Biochemist: The target is a tautomerase family protein from Lactobacillaceae: MPLMRIDVIKGHDEKYLQALLDTSYQVLLNTFGVPDGDRYQIITQHEPFEMNILDAGLGIERSKDVVVFQITTRSRNVTQKRAFYEQLANGLKERIGLDPKDLMVSLSTNGDSDWSFGYGKAQFVDGPLH

The starting nanobody, numbered sequentially rather than by antibody convention, is: QVQLQESGGGLVQAGGSLRLSCAASGRTSSGFATGWFRQAPGKEREFVAAISWNGVNTKYVDSVKGRFTISRDNSKNTVYLEMNSLKPEDTAVYYCGAGLLFDPKRVRESDFKYWGQGTQVTVSS

Modelled complex:
């Protein structure tokens, strides 16, 4: 059950943003084993000064096309995570022309008790989700 | 850099069954969705079935639903298409393809980057 928060700099049209959202979901379906219909994405567009995204000294020069994915999900193994990073970079390059230098991903792992989908209930703990 | 090899084709009578295999090899054979497509003489290549890398998501063309089953065994890097209740209209060369993503709305030939050489399936009446 991944929740994606996606941060971009303003300047892209809706067609580009929709392709970004669709492509990232399709990579998620392939790599994380999420069943179709399990889609949770929030995209936010920022003024340039609102995003200060450096590179941890790796020599990665960001452009105005920089995209940051913050994804909260229940546990995934390293093999799934590596496949997701690689295929997201390749998929976005192919579908929307995003340079892989402009893609940053951070995953946070949570548990069953950390989700409420509505009505004030913990559906992974108390059902019917599993 | 991914190589795919189809096998399991042949001649079968209508109502019969076949199991196709798509074996993947190469340095980056993991992490790919797999799709089956088919092409009858004089027709366009058409989508048959697809499966995500970890097997959770599958999709079928309507004409094969309930008759064909796609599955995978990642320990063997192999995807299977079990074809039951075969009809003469299923006669085609069957190709497997490997791709980076799984599109649940529509599986397109262009979503797949690496292709096998194909295996002939012939269903006689």
């Amino acid at each position: 059950m991944p929740l994606m928060r996606i941060d971009v700099i303003k300047g892209h049209d809706e067609k580009y943003l929709q392709a970004l959202l669709d492509t990232s979901y399709q990579v998620l379906l392939n790599t994380f084993g999420v069943p179709d219909g399990d889609r949770y994405q929030i995209i936010t567009q920022h003024e340039p000064f609102e995003m200060n995204i450096l590179d941890a000294g790796l020599g990665i020069e960001r452009s105005k096309d920089v995209v940051v994915f913050q994804i909260t999900t229940r546990s995934r193994n390293v093999t799934q995570k590596r496949a997701f990073y690689e295929q997201l970079a390749n998929g976005l390059k192919e579908r929307i022309g995003l340079d892989p230098k402009d893609l940053m991903v951070s995953l946070s792992t949570n548990g069953d008790s950390d989700w409420s989908f509505g009505y004030g209930k913990a559906q992974f703990v108390d059902g019917p989700l599993h | 850099q991914v190589q795919l090899q189809e096998s399991g084709g042949g001649l079968v009578q209508a109502g019969g069954s076949l199991r196709l295999s798509c074996a993947a090899s190469g340095r980056t054979s993991s992490g790919f969705a797999t799709g089956w497509f088919r092409q009858a003489p004089g027709k366009e290549r058409e989508f048959v079935a697809a499966i995500s890398w970890n097997g959770v998501n599958t999709k079928y063309v309507d004409s094969v639903k309930g008759r064909f089953t796609i599955s995978r065994d990642n320990s063997k890097n192999t995807v299977y298409l079990e074809m039951n209740s075969l009809k003469p209209e299923d006669t085609a060369v069957y190709y497997c393809g490997a791709g980076l993503l799984f599109d649940p709305k529509r599986v397109r030939e262009s979503d797949f980057k690496y292709w096998g050489q194909g295996t002939q399936v012939t269903v006689s009446s």

Structural biologist: All structures and outcomes here are computed predictions, not experimental measurements.

Biochemist: What do Ala33→Gly in the binder's CDR1 and Phe102→Gly in CDR3 do?

Structural biologist: Together they are predicted to be strongly deleterious, and the model cannot place the binder reliably. In the starting design, Ala33's backbone hydrogen-bonds to target Asn30, while Phe102 rests against that residue and pairs backbones with target Gln26. Glycines could keep those bonds, but may leave the loops too flexible.

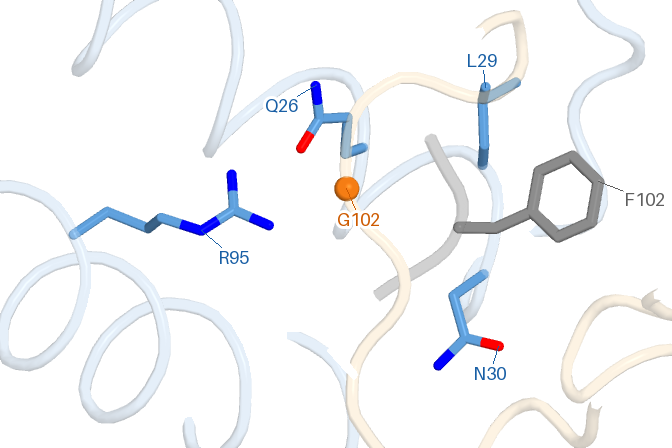
Phe102→Gly overlaid on the earlier pose near target Gln26 and Asn30, with the old side chain gray, the new residue orange and the target's residues blue. In every panel, a dashed line is a polar contact in that particular model; some don't hold up in repeat predictions, and the text doesn't count them.

Biochemist: How about Asn54→Ser in CDR2 with Leu101→Asn in CDR3?

Structural biologist: That design ranks far worse, with no dependable pose. Asn54 only grazes the target, whereas Leu101 lies against target Gln26, Val27 and Arg95. A polar amide may suit that patch poorly, though either change could be responsible.

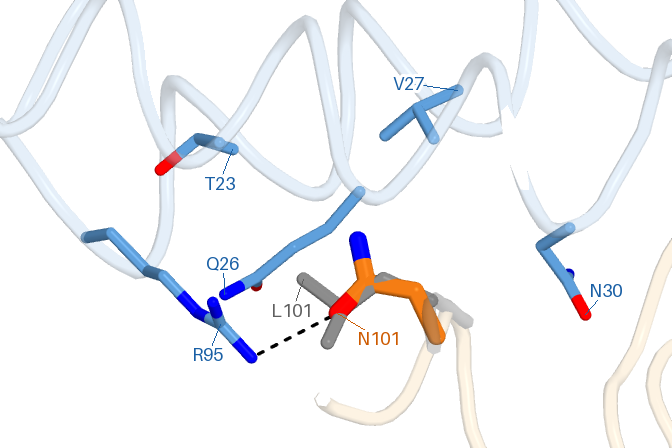
Leu101→Asn beside target Gln26, Val27 and Arg95.

Biochemist: And Leu101→Ile with Lys113→Tyr, both in CDR3?

Structural biologist: It is a much poorer predicted binder, and its placement is uncertain. Isoleucine keeps position 101 hydrophobic, but tyrosine cannot reproduce Lys113's salt bridge to target Glu94. This design alone cannot separate their effects.

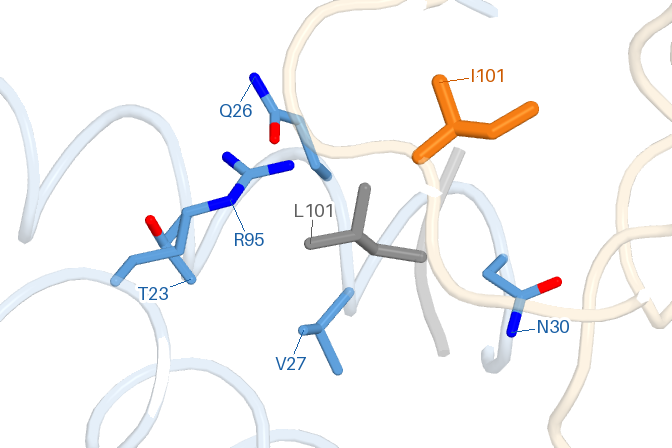
Leu101→Ile overlaid on the earlier pose near target Gln26, Val27 and Arg95.

Biochemist: What happens with Asp111→Arg in CDR3?

Structural biologist: It underperforms in silico. Asp111 forms a salt bridge with target Arg95, and arginine puts a positive charge there instead, so repulsion is a likely cause. Binder Asp103 also loses its hydrogen bond to target Gln26, and binder Lys113 its bridge to target Glu94.

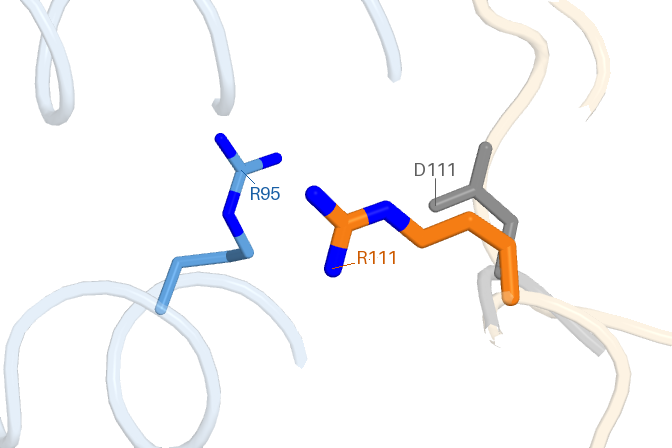
Asp111→Arg next to target Arg95.

Biochemist: What about Val56→Tyr and Asn57→Leu in CDR2?

Structural biologist: The pair is expected to give a much weaker binder, and no convincing complex emerges. Val56 sits against Gly33 and Pro35 in a target loop, while Asn57 hydrogen-bonds to the backbone of target Leu29, Val34 and Asp36. Leucine's side chain cannot make those bonds, and tyrosine may be too bulky.

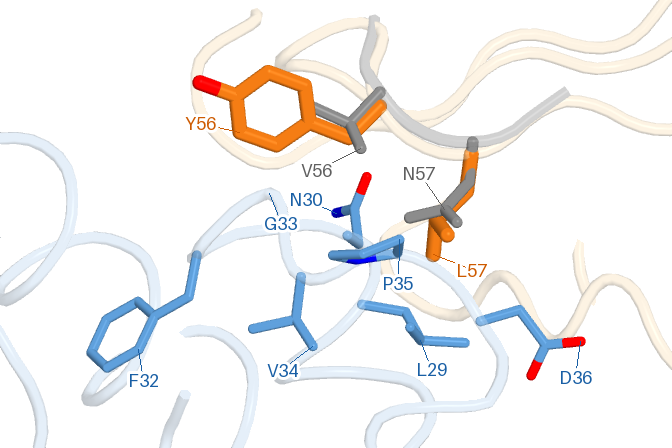
Val56→Tyr and Asn57→Leu overlaid on the earlier pose near target Leu29 and Gly33 through Asp36.

Biochemist: How do Trp53→Tyr in CDR2 and Asp103→Arg in CDR3 fare?

Structural biologist: They rank far worse, without a trustworthy pose. Trp53 covers target Thr79 and Ala83, with its backbone bonded to target Asn30, and Asp103 hydrogen-bonds to target Gln26. The smaller ring, the reversed charge or both could be at fault.

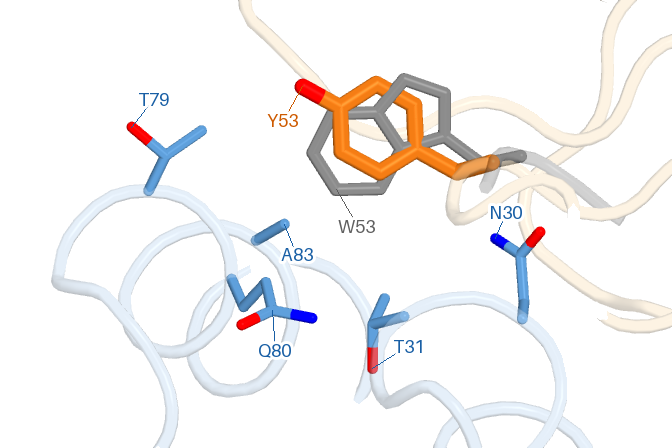
Trp53→Tyr near target Asn30, Thr79 and Ala83.

Biochemist: What does Phe102→Glu do alone?

Structural biologist: It is predicted to be severely deleterious, leaving the binding mode unresolved. Glutamate could still pair backbones with target Gln26, so the likelier problem is replacing the ring against target Asn30 with a flexible, charged group.

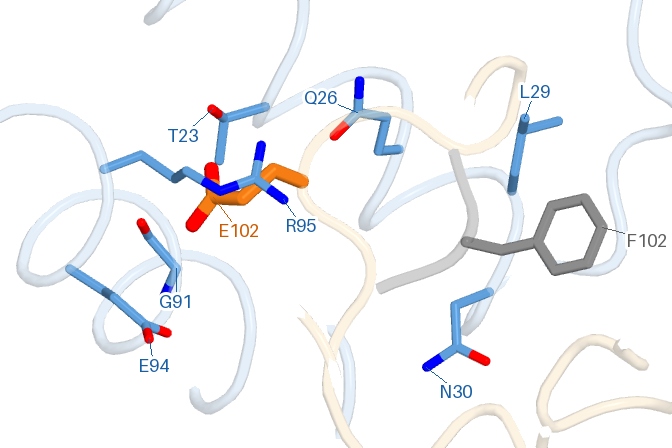
Phe102→Glu overlaid on the earlier pose near target Gln26, Leu29 and Asn30.

Biochemist: And Phe102→Leu?

Structural biologist: This design also underperforms badly in silico and has no reliable pose. Hydrophobicity alone is apparently insufficient. The ring's size and flat face may matter, either against target Asn30 or in shaping CDR3.

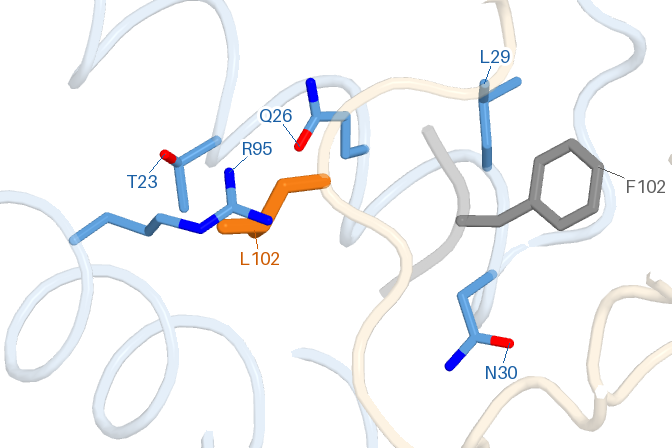
Leu replacing Phe102, overlaid on the earlier pose near target Gln26 and Asn30.

Biochemist: What comes of Gly31→Leu in CDR1 with Asp103→Ile?

Structural biologist: A far poorer predicted binder, which the model cannot position with confidence. Gly31's backbone hydrogen-bonds to target Asn30 and Gln87, a close approach that a side chain might obstruct. Isoleucine also cannot supply Asp103's hydrogen bond to target Gln26, so the cause is ambiguous.

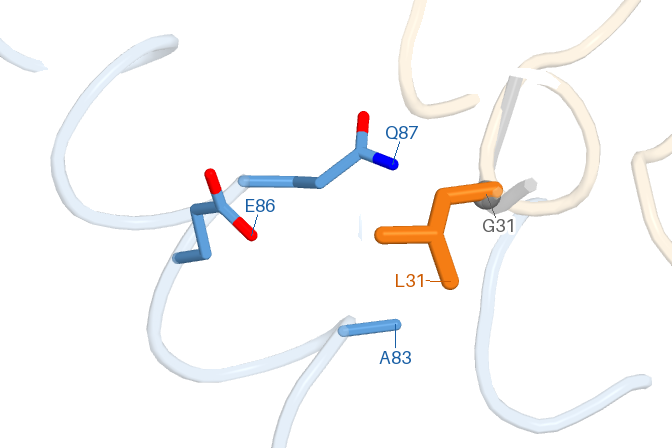
Gly31→Leu overlaid on the earlier pose near target Ala83, Glu86 and Gln87.

Biochemist: What about Leu101→Ile by itself?

Structural biologist: It is predicted to be neutral, so the starting sequence remains the working design. Isoleucine touches target Gln26, Val27 and Arg95, as leucine does. Binder Trp53 gains contact with target Thr31, while binder Asp103 loses its bond to target Gln26. This suggests the earlier pair's large drop comes from Lys113→Tyr or from the combination.

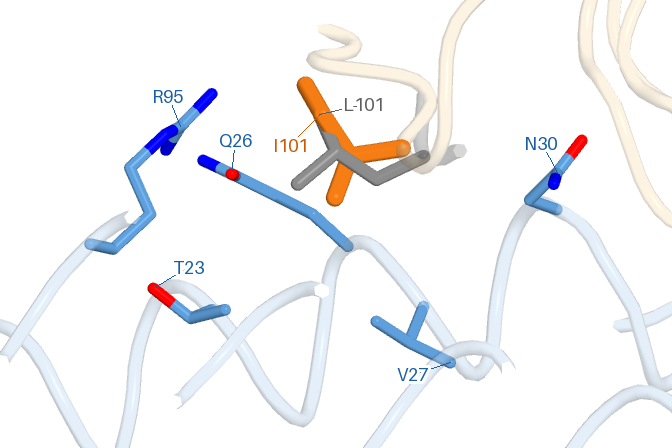
Leu101→Ile among target Gln26, Val27 and Arg95.

Biochemist: How does Ser29→Asn in CDR1 do with Leu101→Phe?

Structural biologist: The pair outperforms the start in silico and becomes the working design. Phenylalanine keeps leucine's partners and also reaches target Gly91. Binder Asn29 just brushes target Ala83, where serine has no consistent contact. Elsewhere, binder Arg27 gains a salt bridge to target Glu86, Trp53 pairs backbones with target Asn30, and Asn54 bonds to the backbone of target Leu29. The loops may be better seated, but neither change can be credited alone.

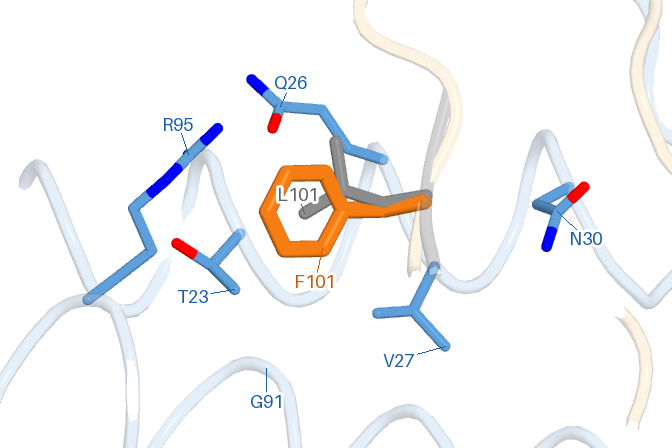
Leu101→Phe near target Gln26, Val27, Gly91 and Arg95.

Biochemist: From there, what do Asn54→Thr and Phe101→Leu do?

Structural biologist: They are predicted to be beneficial, and both enter the working design. Thr54 gives up asparagine's side-chain bonds to the backbone of target Leu29 and Asn30, but keeps the backbone pairing with Asn30 and the contact with target Gly33. It also packs against target Thr31, which may suit its methyl group. Binder Trp53 and Leu100 gain packing against target Asn30 and Gln87, respectively. The restored Leu101 no longer reaches target Gly91, so that contact seems dispensable.

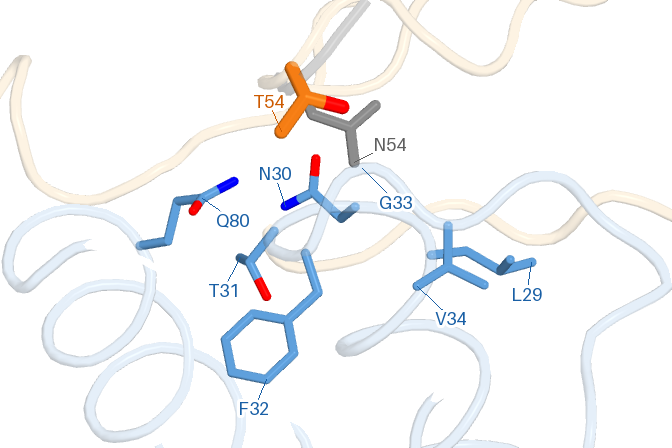
Asn54→Thr beside target Leu29, Asn30, Thr31 and Gly33.

Biochemist: What about Trp53→Ile?

Structural biologist: It is expected to be a far weaker binder. Tryptophan now spans target Asn30, Thr31, Thr79, Gln80 and Ala83, whereas isoleucine keeps only the contacts with Asn30. Binder Gly31, Ala33 and Thr54 also lose backbone bonds to that residue. The broad indole probably bridges the helical segments and steadies the neighboring loops.

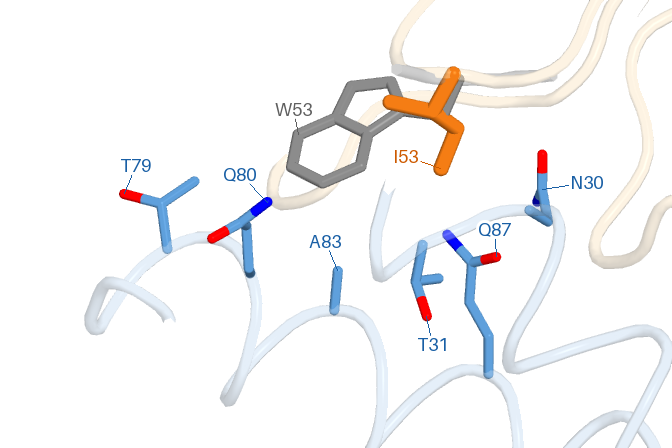
Trp53→Ile near target Asn30, Thr31, Thr79, Gln80 and Ala83.

Biochemist: How does Leu101→Ile behave in this background?

Structural biologist: Here it ranks far worse. Isoleucine stays against target Gln26 and gains a backbone bond to Asn30, but leaves Val27 and Arg95. Binder Phe102 picks up target Val27, Gln87 and Asn90, suggesting that CDR3 shifts. Binder Gly31 and Ala33 lose their bonds to target Asn30, and binder Ser30 its bond to target Glu86. The contacts do not explain why the same change is neutral in the starting design.

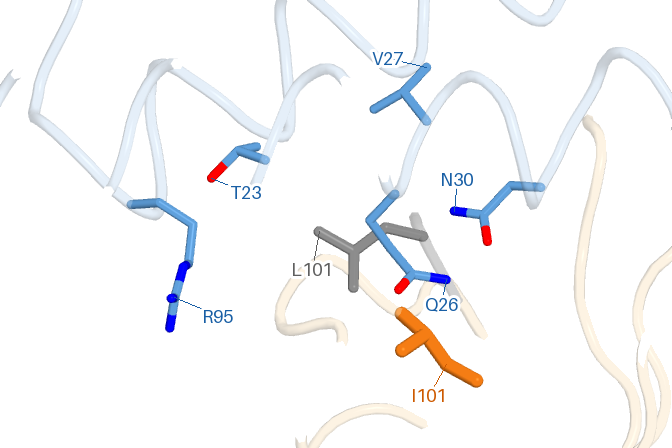
Leu101→Ile near target Gln26, Val27, Asn30 and Arg95.

Biochemist: And Arg27→Lys with Ser30→Lys in CDR1?

Structural biologist: The ranking is about the same, and the working design stays. Arg27's salt bridge and Ser30's hydrogen bond to target Glu86 both disappear. Lys27 finds no lasting partner, and Lys30 only skims target Thr79 and Gln87. The bonds to Glu86 therefore seem to contribute little.

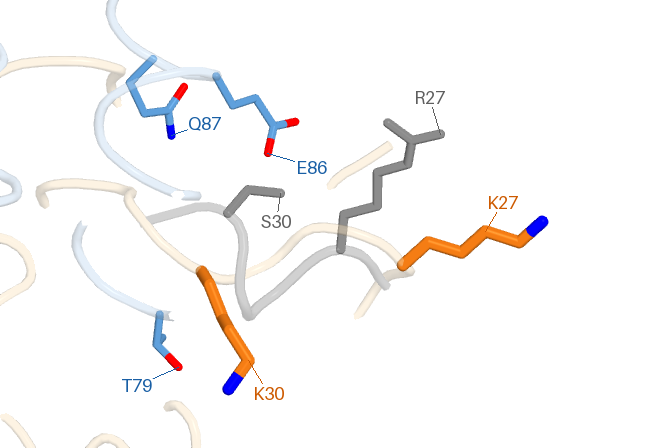
Arg27→Lys and Ser30→Lys near target Thr79, Glu86 and Gln87.

Biochemist: What do Asp103→Gln and Asp111→Gln do together?

Structural biologist: They make a much poorer predicted binder. Gln103 hydrogen-bonds to target Gln26, where aspartate only packs in this background, but Gln111 hardly touches target Arg95, and the salt bridge is gone. Binder Ser52 loses its packing against target Asn30, and Trp53 and Thr54 their backbone pairing with it. Alongside Asp111→Arg, this suggests position 111 needs a negative charge, although position 103 may contribute.

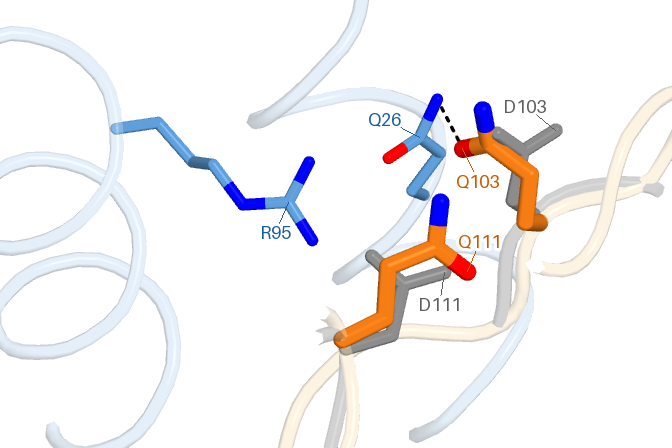
Asp103→Gln and Asp111→Gln with target Gln26 and Arg95.

Biochemist: How about Leu100→Tyr in CDR3?

Structural biologist: It is expected to be a stronger binder and becomes the working design. Tyrosine preserves leucine's backbone bond to target Asn30 and its packing against Gln87 and Asn90, then extends to target Gly91. Glycine leaves an open patch on the helix, which a flat ring plausibly covers well.

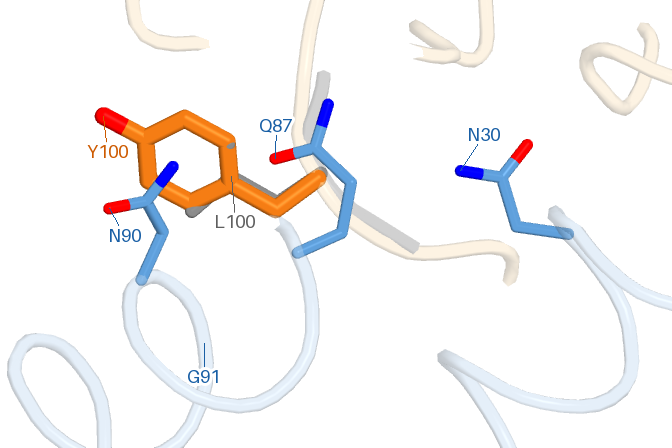
Leu100→Tyr near target Asn30, Gln87, Asn90 and Gly91.

Biochemist: What about Trp53→His with Phe102→Asn?

Structural biologist: The pair underperforms heavily in silico, with no credible pose, and is not kept. Both aromatic side chains that press against target Asn30 become smaller and more polar. Single changes at either position are already very costly in the predictions, so both may contribute.

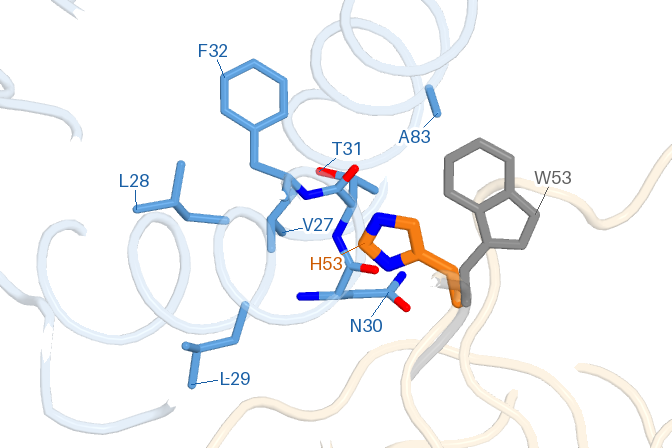
Trp53→His overlaid on the earlier pose near target Asn30, Thr31 and Ala83.

Biochemist: Which design is best overall?

Structural biologist: The one carrying Ser29→Asn, Asn54→Thr and Leu100→Tyr. It ranks far better than the start, and its interface is modelled with confidence: QVQLQESGGGLVQAGGSLRLSCAASGRTNSGFATGWFRQAPGKEREFVAAISWTGVNTKYVDSVKGRFTISRDNSKNTVYLEMNSLKPEDTAVYYCGAGYLFDPKRVRESDFKYWGQGTQVTVSS

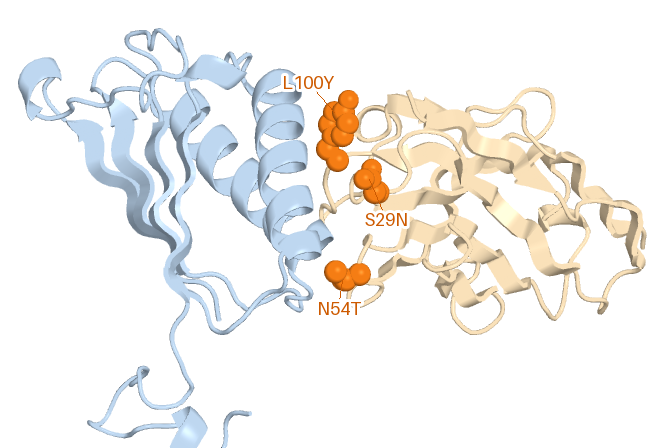
The whole final complex, with the target pale blue, the binder pale orange and side chains that differ from the start as orange spheres.

Biochemist: What does this target want from a binder?

Structural biologist: The predictions favor surrounding target Asn30 with backbone hydrogen bonds, from binder Gly31, Ala33, Trp53, Thr54 and Tyr100, supported by aromatic packing. That means tryptophan at binder position 53, phenylalanine at 102 and tyrosine at 100. Position 101 suits a hydrophobic side chain against target Val27 and Arg95. Leucine is the dependable choice, phenylalanine appears tolerated, and isoleucine depends on the background.

Around that core, they favor binder Asp111 opposite target Arg95 and probably binder Lys113 opposite target Glu94. Binder Val56 and Asn57 along the target loop and Asp103 beside target Gln26 are worth keeping, although the evidence for them, as for Gly31 and Ala33, comes only from paired changes. Binder positions 27 and 30 look more forgiving.

The predictions argue against shrinking the rings at binder positions 53 and 102, placing a positive charge opposite target Arg95, or assuming that a change tolerated in one design will be tolerated in another.